# A minibinder on a bacterial tyrosine phosphatase, mutant by mutant

The target is a protein-tyrosine-phosphatase from *Nakamurella antarctica*, possibly just one domain of it. The binder is a 69-residue helical minibinder.

Target sequence: MQTSDSRLHVSIICTGNICRSPIGEHVLRAAIAEAGLSEQVRVSSAGTGSWHVGQGANPPAAKVLADHGYPHDHVAQQITAEKLDRIDLALAADRGHLHDLLQLRPDPTGERVMLLRSFDPTSDGASDVPDPYGRDEAEFVRVLKMIEAAVPGVVAEISRRLQSRSSSPADAPFEPTP

Starting binder sequence: MVRAFIRLLRTDPEALRILREGARRLPSDEERFQRRVRRFLRREGASEDLFFYFLFYAAYYRRRGLPPL

Predicted structure:
């Protein structure tokens, strides 16, 4: 477990932490690395349920990651209120996960707990990454593509927040945009 | 912030043209692209933080070879 408190912590949340959120974690971490931000950003994932704690990624999730050039190492964990307190941006895979996170901790600004697909400009007001568990390989590819389309918006938001954190008072006389 | 970006892309033809230009030309002329985006955002009265969304989506579409929206 890393204890670097200076890194912005972003986490992908789904139900079991074996399908959607491990895919999200690895896709986002790869994009963070490509943007040169790995020393400033920590990526994790967790599930709202406990059923799969300790398990690796669901085999089709691991396969779709591998087939598309991503890592797939994973150990499932359950989100808790205390873990959520240490997450700067929690990205819910669907509206049920969003609701569950808000039950753990209110988010009056709406800036700490957000829907993952809200970052995808092609997502016409939509919202959920569908649950691929028990479905065929095509559904896991579909999930991967949905996540890949949202991730540039996530990286843009991360970059915005990092710039605000690194601003010196002497070098930034105006208020940061929220 | 992302909702504002999406709305701008869907309602302002120049926003989409800027994104498409970035997708075709980045990483070339990155400074010129950044200045164009920031000038556009100021002219429209939009948050300058939307610059990050233009940058990362232009780079994303460049890598995929797909046209923007």
């Amino acid at each position: 477990m890393q204890t670097s408190d200076s890194r912005l912590h972003v986490s992908i949340i789904c139900t079991g932490n074996i399908c959607r959120s491990p895919i999200g974690e690895h896709v986002l971490r790869a994009a963070i690395a490509e943007a040169g931000l790995s020393e400033q950003v920590r990526v994790s994932s967790a599930g709202t349920g406990s059923w799969h704690v300790g398990q690796g990624a669901n085999p089709p999730a691991a396969k779709v990651l591998a087939d598309h050039g991503y890592p797939h190492d994973h150990v499932a964990q359950q989100i808790t209120a205390e873990k959520l307190d240490r997450i700067d941006l929690a990205l819910a895979a669907d509206r049920g996960h969003l609701h569950d996170l808000l039950q753990l901790r209110p988010d009056p600004t709406g800036e700490r707990v957000m829907l993952l697909r809200s970052f995808d400009p092609t997502s016409d007001g939509a919202s959920d990454v569908p649950d691929p568990y028990g479905r065929d390989e095509a559904e896991f590819v579909r999930v991967l593509k949905m996540i890949e389309a949202a991730v540039p918006g996530v990286v843009a938001e991360i970059s915005r927040r990092l710039q605000s954190r690194s601003s010196s008072p002497a070098d930034a006389p105006f208020e940061p945009t929220p | 912030m992302v909702r504002a970006f999406i709305r701008l892309l869907r309602t302002d033809p120049e926003a989409l043209r800027i994104l498409r230009e970035g997708a075709r030309r980045l990483p070339s002329d990155e400074e010129r692209f950044q200045r164009r985006v920031r000038r556009f955002l100021r002219r429209e009265g939009a948050s300058e933080d939307l610059f990050f969304y233009f940058l990362f989506y232009a780079a994303y579409y460049r890598r995929r070879g797909l046209p923007p929206l």

Most of the contact comes from the binder's helix 4. D49 pairs with the target's R160, and F52 lies over A156, S159, R160 and Q163. Y53 hydrogen-bonds to E157, while F56 sits against P152, V155 and A156. Y57 packs on P121, P152 and G153, and its side chain hydrogen-bonds to the backbone of F119, A149 and G153. Y60 covers E148 and P152, R63 pairs with E34, and R64 pairs with E148 despite having K145 close by. Helix 1 adds V2 on F119 and I6 on P121, and the tail residue L69 rests on P121 and T122.

Nobody has measured an affinity here: the structures and the outcomes alike are computed predictions. Each mutant below is compared with the parent sequence, meaning the best design so far.

## 1. F56E and Y57H

Both changes fall mid-helix 4. F56 packs on the target's P152, V155 and A156. Its neighbor Y57 packs on P121, P152 and G153 and hydrogen-bonds to three backbone positions.

In our computational screen, F56E with Y57H was predicted to weaken binding, and by a lot. The parent sequence stays. The model gives no trustworthy pose for the pair, so the new contacts can't be read. A likely factor is the charged glutamate replacing a greasy ring on a mostly nonpolar patch, though the two changes aren't separated.

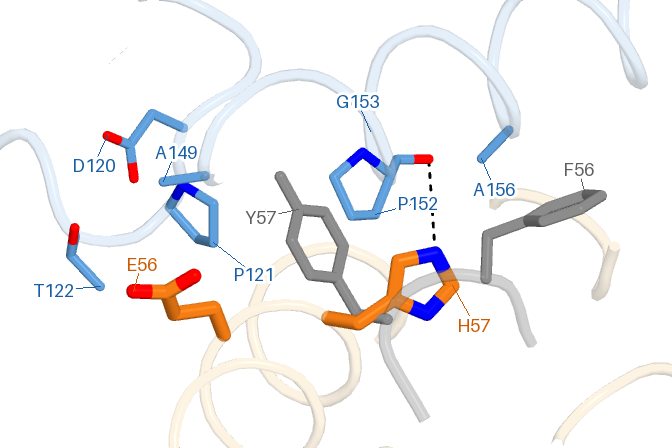
Close-up of F56E and Y57H near the target's P121, P152, G153 and A156, with the old side chains gray, the new ones orange and the target's residues blue. Only one of the repeated predictions is pictured each time, with dashes for its possible hydrogen bonds; the description keeps to bonds found in a majority of the models.

## 2. D49Q, Y57F, R63Q and R64K

All four are on helix 4. D49 pairs with the target's R160, R63 with E34 and R64 with E148. Y57 has the packing and hydrogen bonds described above.

In this binder, the D49Q, Y57F, R63Q and R64K set reduces predicted binding, so the parent sequence is kept. No reliable pose comes out. Glutamine is neutral, so D49Q and R63Q each give up a charge pairing, which may be part of the cost. The set can't say how much Y57F or R64K matters.

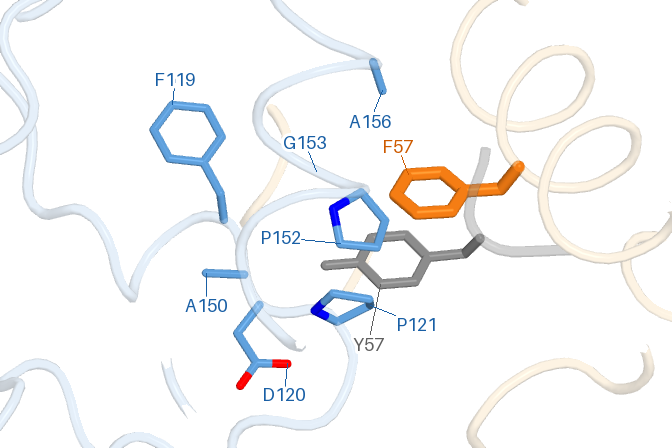
Close-up of Y57F beside the target's F119, P121, P152 and G153.

## 3. M1L, S47L, D49S and Y61S

M1 only grazes the target's E157 and R160, and Y61 makes similarly light contact with P121 and T122. S47, in the loop before helix 4, has no lasting contact. D49 is the one with a solid role, packing on and pairing with R160.

Flag on M1L, S47L, D49S and Y61S: possible affinity loss, predicted to be large. The parent sequence carries on. The variant's contacts can't be resolved with confidence. Serine has no charge to offer R160, so D49S is a plausible contributor, but four changes moved together.

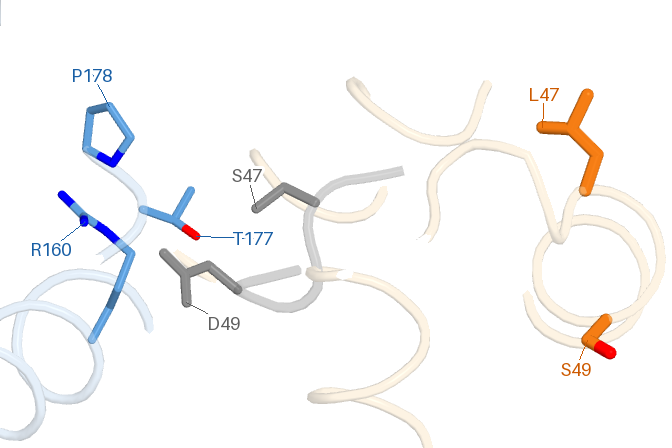
Close-up of S47L and D49S near the target's R160, T177 and P178, with the variant laid onto the earlier design's pose.

## 4. S47A and Y60N

S47 again has no lasting contact with the target. Y60, toward the end of helix 4, packs on E148 and P152.

S47A with Y60N weakens predicted binding to the target, and the parent sequence remains in place. The model doesn't settle on a dependable pose. Asparagine is smaller and more polar than tyrosine and has no ring to lay against P152, which probably matters more than a change at a loop position that wasn't touching anything.

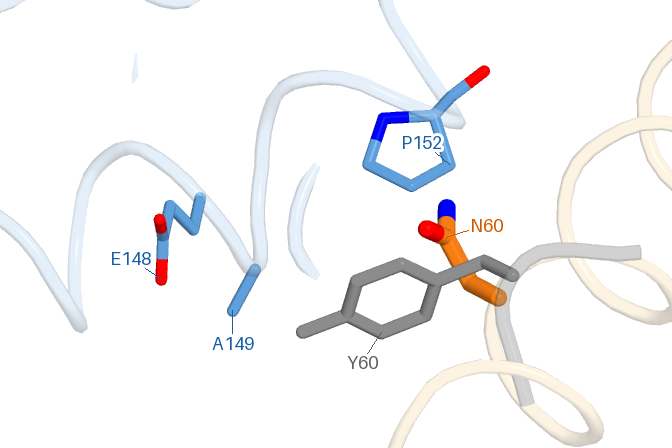
Close-up of Y60N near the target's E148, A149 and P152, with the variant laid onto the earlier design's pose.

## 5. F5I and L9N

These two are on helix 1. F5 makes only slight contact with the target's P121, and L9 has no steady contact.

Engagement of the target by the F5I and L9N variant is predicted to wane badly. Neither change is carried forward. There's no clear pose to inspect, and the parent's contacts don't explain so large a drop. One possibility is that the polar asparagine disturbs the binder's own packing, but that is a guess.

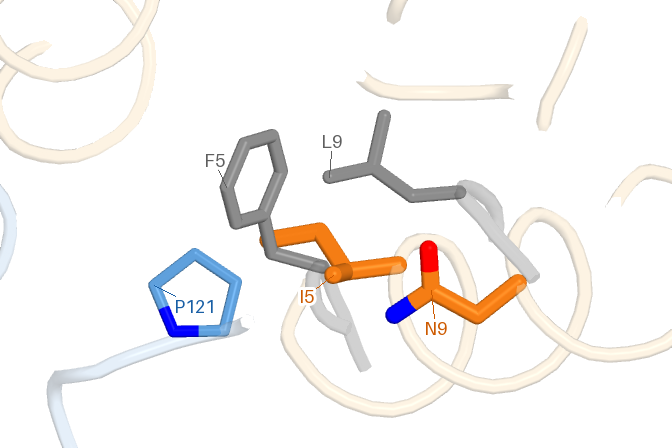
Close-up of F5I and L9N near the target's P121, with the variant laid onto the earlier design's pose.

## 6. I6L

This is a single change on helix 1, where I6 packs on the target's P121.

In our computational screen, I6L was predicted to leave binding about unchanged, so the parent sequence isn't replaced. L6 still packs on P121. Elsewhere, Y57 loses its hydrogen bond to the backbone of A149 and L69 loses its contact with T122. Isoleucine and leucine are similarly sized and equally greasy, which probably explains why the swap is tolerated.

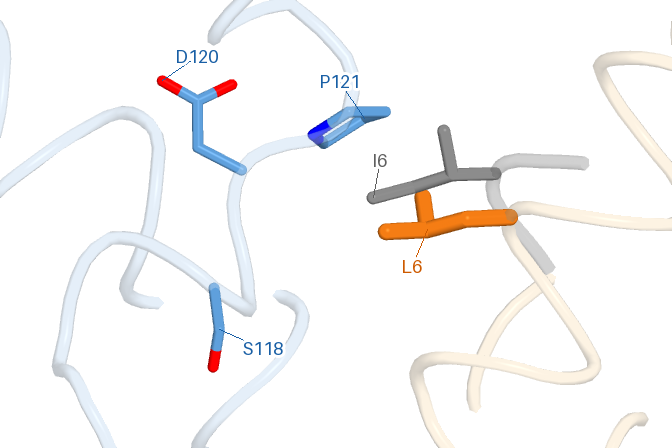
Close-up of I6L near the target's S118, D120 and P121.

## 7. I6W, L9Q, Y57F and L69I

I6 packs on the target's P121, and L69 on P121 and T122. Y57 also packs on P121, along with P152 and G153, and makes its backbone hydrogen bonds. L9 has no steady contact.

In this binder, the I6W, L9Q, Y57F and L69I combination reduces predicted binding severely. The parent sequence stands. The new interface can't be modelled with confidence. Three of these positions meet around P121, so bulky tryptophan may crowd a small shared patch, but no single change can be blamed.

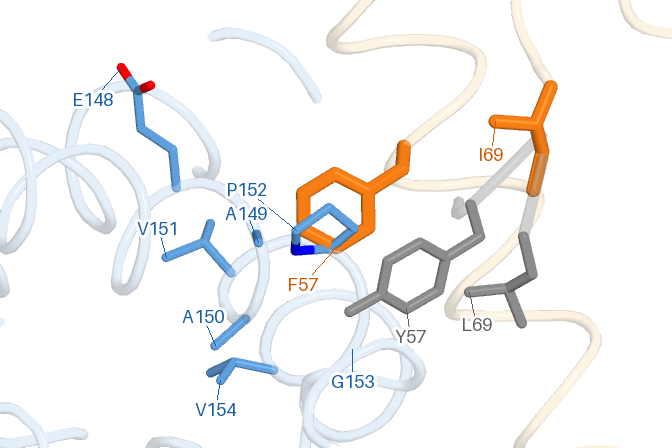
Close-up of Y57F and L69I near the target's E148, A149, P152 and G153, with the variant laid onto the earlier design's pose.

## 8. S47N and Y57S

S47 has no lasting contact. Y57 has both its packing on P121, P152 and G153 and its hydrogen bonds to the target's backbone.

Flag on S47N with Y57S: possible affinity loss, by prediction. The parent sequence is unchanged. The pose is too uncertain to list contacts. Serine keeps a hydroxyl but loses the whole ring, so the likely problem is the lost packing surface against the two prolines.

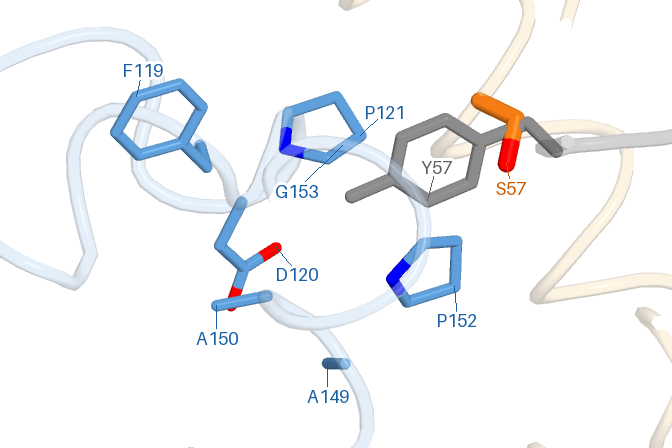
Close-up of Y57S near the target's F119, P121, P152 and G153.

## 9. F52Y and Y57F

On helix 4, F52 packs on the target's A156, S159, R160 and Q163. Y57 is as before. One position gains a hydroxyl and the other gives one up.

F52Y with Y57F strengthens predicted binding to the target, and both changes go into the new parent sequence. Y52 keeps all four of F52's contacts. F57 still packs on P121, P152 and G153, but without the hydroxyl its side chain can't make the hydrogen bonds. The ring at 57 seems to matter more than those bonds, and tyrosine may suit the more polar surroundings at 52. The two effects aren't separated.

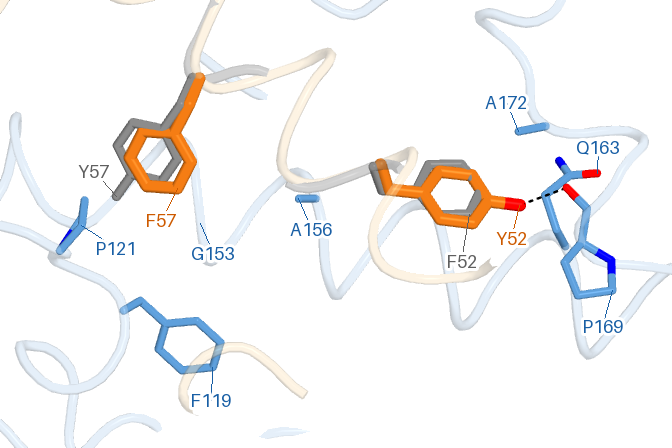
Close-up of F52Y and Y57F near the target's F119, P121, G153, A156 and Q163.

## 10. F51Y and R63A

F51 lightly touches the target's F174. R63 packs on E34 and forms a salt bridge with it.

Engagement of the target by the F51Y and R63A variant is predicted to wane sharply, so the parent sequence keeps F51 and R63. No solid pose is available. Alanine can't pair with E34, making R63A the more obvious suspect, but this mutant alone doesn't prove it.

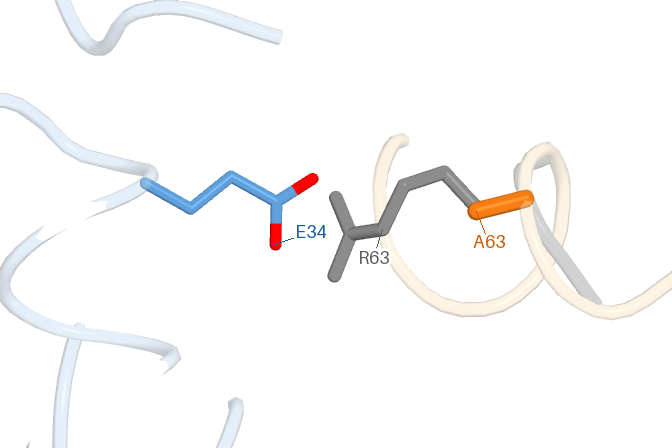
Close-up of R63A near the target's E34.

## 11. E30W, E31Y, Y52E and F56H

On helix 3, E30 just touches the target's F174 and E31 has no steady contact. On helix 4, Y52 packs on A156, S159, R160 and Q163, while F56 now packs on V155, A156 and S159.

In our computational screen, E30W, E31Y, Y52E and F56H together were predicted to weaken binding drastically. All four are dropped. The variant's pose isn't dependable. Y52E removes a ring from the middle of the interface, and F56H puts a more polar ring on a greasy spot. Either could hurt, even with R160 near enough to attract a glutamate.

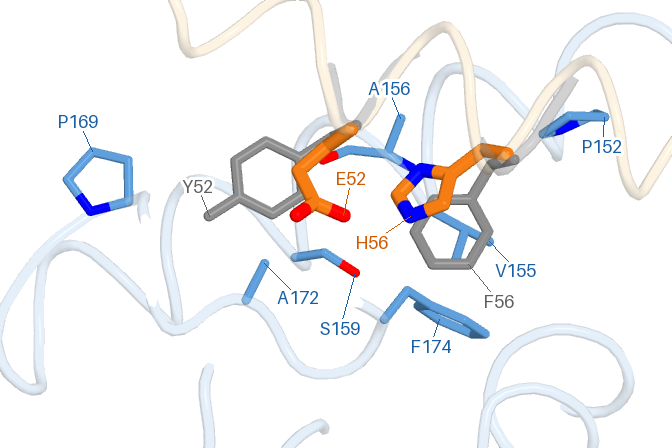
Close-up of Y52E and F56H near the target's V155, A156, S159 and F174, with the variant laid onto the earlier design's pose.

## 12. V2S, L9M, E30D and L69Y

V2 packs on the target's F119, and L69 on T122. L9 lightly meets P121, and E30 does the same with F174.

In this binder, the V2S, L9M, E30D and L69Y set reduces predicted binding heavily, and the parent sequence holds. Contacts can't be assigned with any certainty. V2S trades a greasy side chain for a small polar one against F119, a reasonable partial cause, but the set doesn't isolate it.

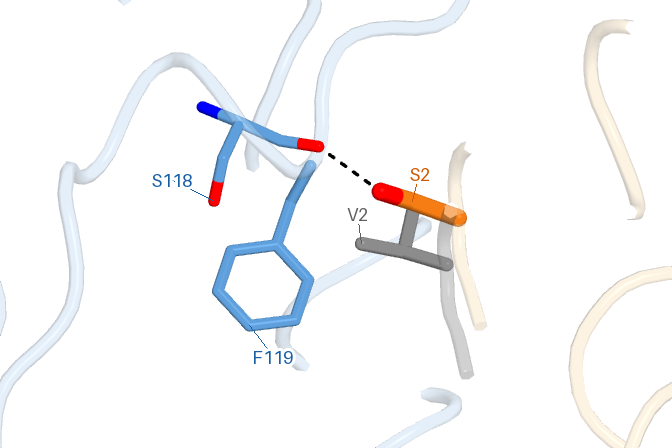
Close-up of V2S near the target's S118 and F119.

## 13. R63A

This is R63A by itself. R63 packs on the target's E34 and forms a salt bridge with it.

Flag on R63A: possible affinity loss, again predicted to be large. The parent sequence retains R63. The pose remains unclear, but with only one change there's no doubt about which residue is responsible. The likely reason is the lost charge pairing with E34. It also means mutant 10 needs no contribution from F51Y to explain its drop.

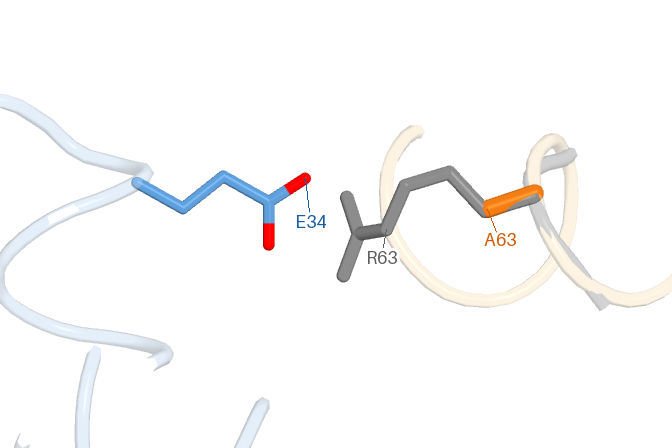
Close-up of R63A near the target's E34, with the variant laid onto the earlier design's pose.

## 14. D29G and P67E

Both changes are in loops. Neither D29 nor P67 has a steady contact with the target.

D29G with P67E strengthens predicted binding to the target, and both join the parent sequence. G29 and E67 don't make steady contact either, so the interface doesn't explain the gain. An effect on the binder's own loops is possible, but nothing here shows it.

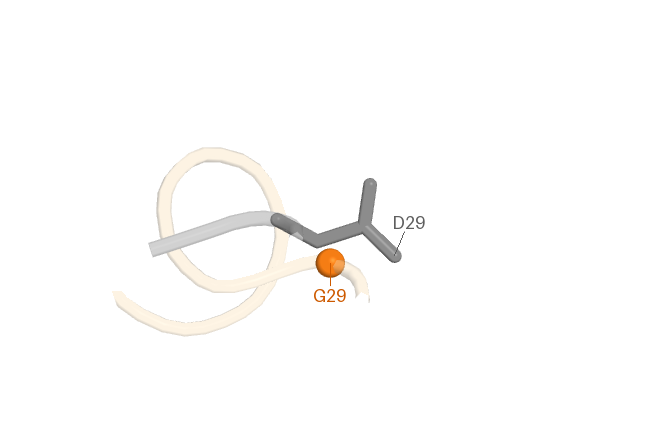
Close-up of D29G, with no target residue close enough to be drawn.

## 15. L55Y

L55, on helix 4, packs on the target's P176.

Engagement of the target by the L55Y variant is predicted to intensify, so Y55 enters the parent sequence. Oddly, Y55 has no steady contact in this model. The gains are elsewhere: R10's side chain hydrogen-bonds to the backbone of S123, Y52 packs on Q163, and R64 hydrogen-bonds to the target's Y70. The benefit may therefore be indirect.

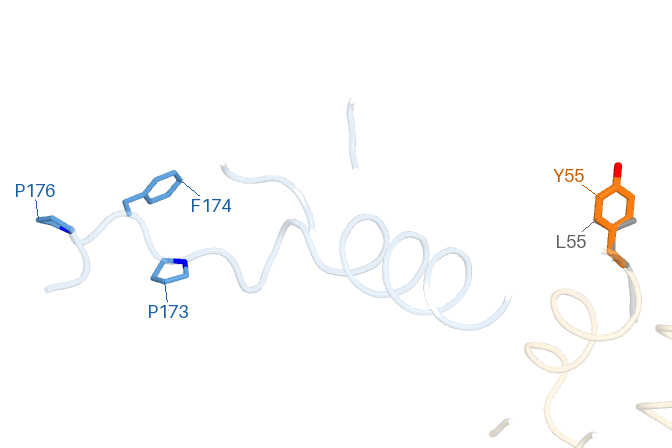
Close-up of L55Y near the target's P173, F174 and P176.

## 16. I6F, D49N, Y60F and R64M

I6 packs on the target's P121, D49 on R160, and Y60 on E148 and P152. R64 hydrogen-bonds to Y70 and forms a salt bridge with E148.

In our computational screen, I6F, D49N, Y60F and R64M were predicted to weaken binding by a wide margin. The parent sequence is retained. The variant yields no convincing pose. Methionine can't replace arginine's charge beside E148, and D49N drops a charge near R160. Those are plausible costs, but the four changes stay entangled.

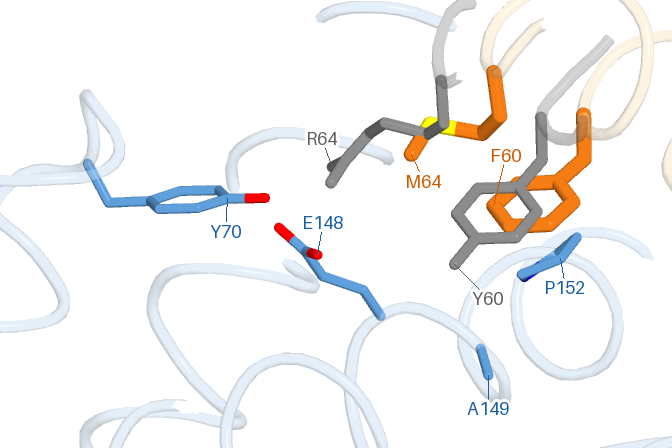
Close-up of Y60F and R64M near the target's Y70, E148, A149 and P152.

## 17. A4E, D12S, P27R and L66E

A4 is on helix 1, P27 on helix 2, and D12 and L66 are in loops. None has a steady contact with the target.

In this binder, the A4E, D12S, P27R and L66E set boosts predicted binding, and all four changes are adopted. The new residues don't make steady contact either, and R64 loses its hydrogen bond to Y70. The contacts offer no explanation. More polar side chains may suit exposed positions, but that is only a guess.

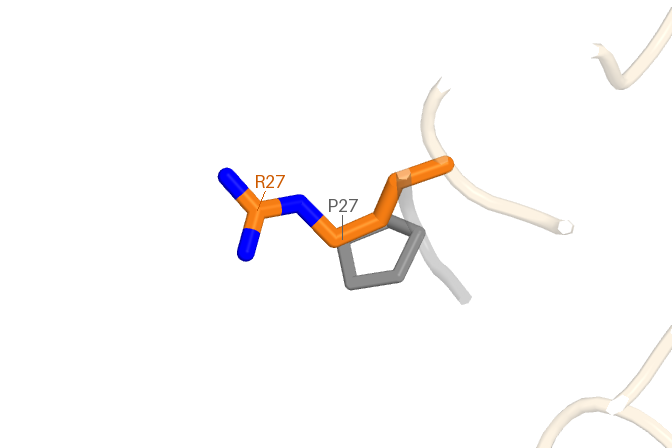
Close-up of P27R, with no target residue close enough to be drawn.

## The overall best and what this target wants

The best design is the parent sequence with the changes from mutant 17 included. It is predicted to bind far better than the start.

Final binder sequence: MVREFIRLLRTSPEALRILREGARRLRSGEERFQRRVRRFLRREGASEDLFYYFYFFAAYYRRRGEEPL

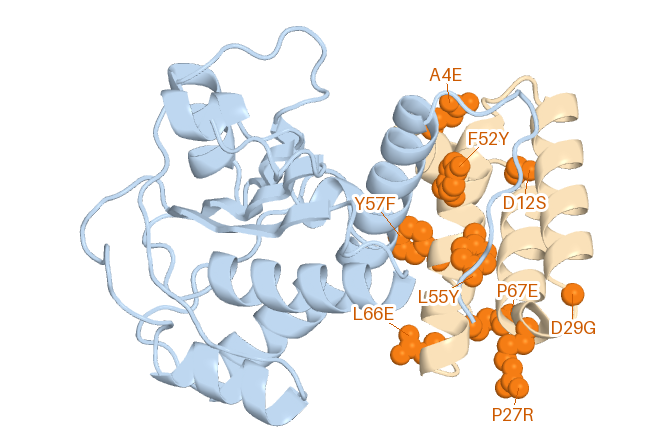
The whole final complex, with the target pale blue, the binder pale orange and the side chains that differ from the start shown as orange spheres.

The predictions favor a binder that lays an aromatic-rich helix across the target's P152–Q163 stretch and the nearby P121. Position 57 wants a ring. Phenylalanine works there alongside F52Y, though it also appears in two losing sets, while histidine and serine appear only in losing ones. Position 52 does well with tyrosine. Keep F56 and Y60 as they are: the more polar replacements tried there all came in losing mutants, as did Y60F, though always with other changes.

At the edge, I6 needs a modest greasy side chain against P121. Leucine is about as good, while the larger tryptophan and phenylalanine showed up only in losing sets. V2 and L69 are best left greasy too, on thinner evidence.

Among the charges, R63 has the clearest support, because removing it alone is predicted to be very costly. Even so, its pairing with E34 isn't among the contacts of the final model, so the salt bridge may not be the whole story. Keeping D49 near R160 also looks sensible, since every replacement tried there sat in a losing set.

Avoid putting polar or charged groups on the greasy patch, and avoid stripping charges at the rim. Don't ignore residues that touch nothing, either: two sets of such changes are predicted to help, for reasons the contacts don't reveal.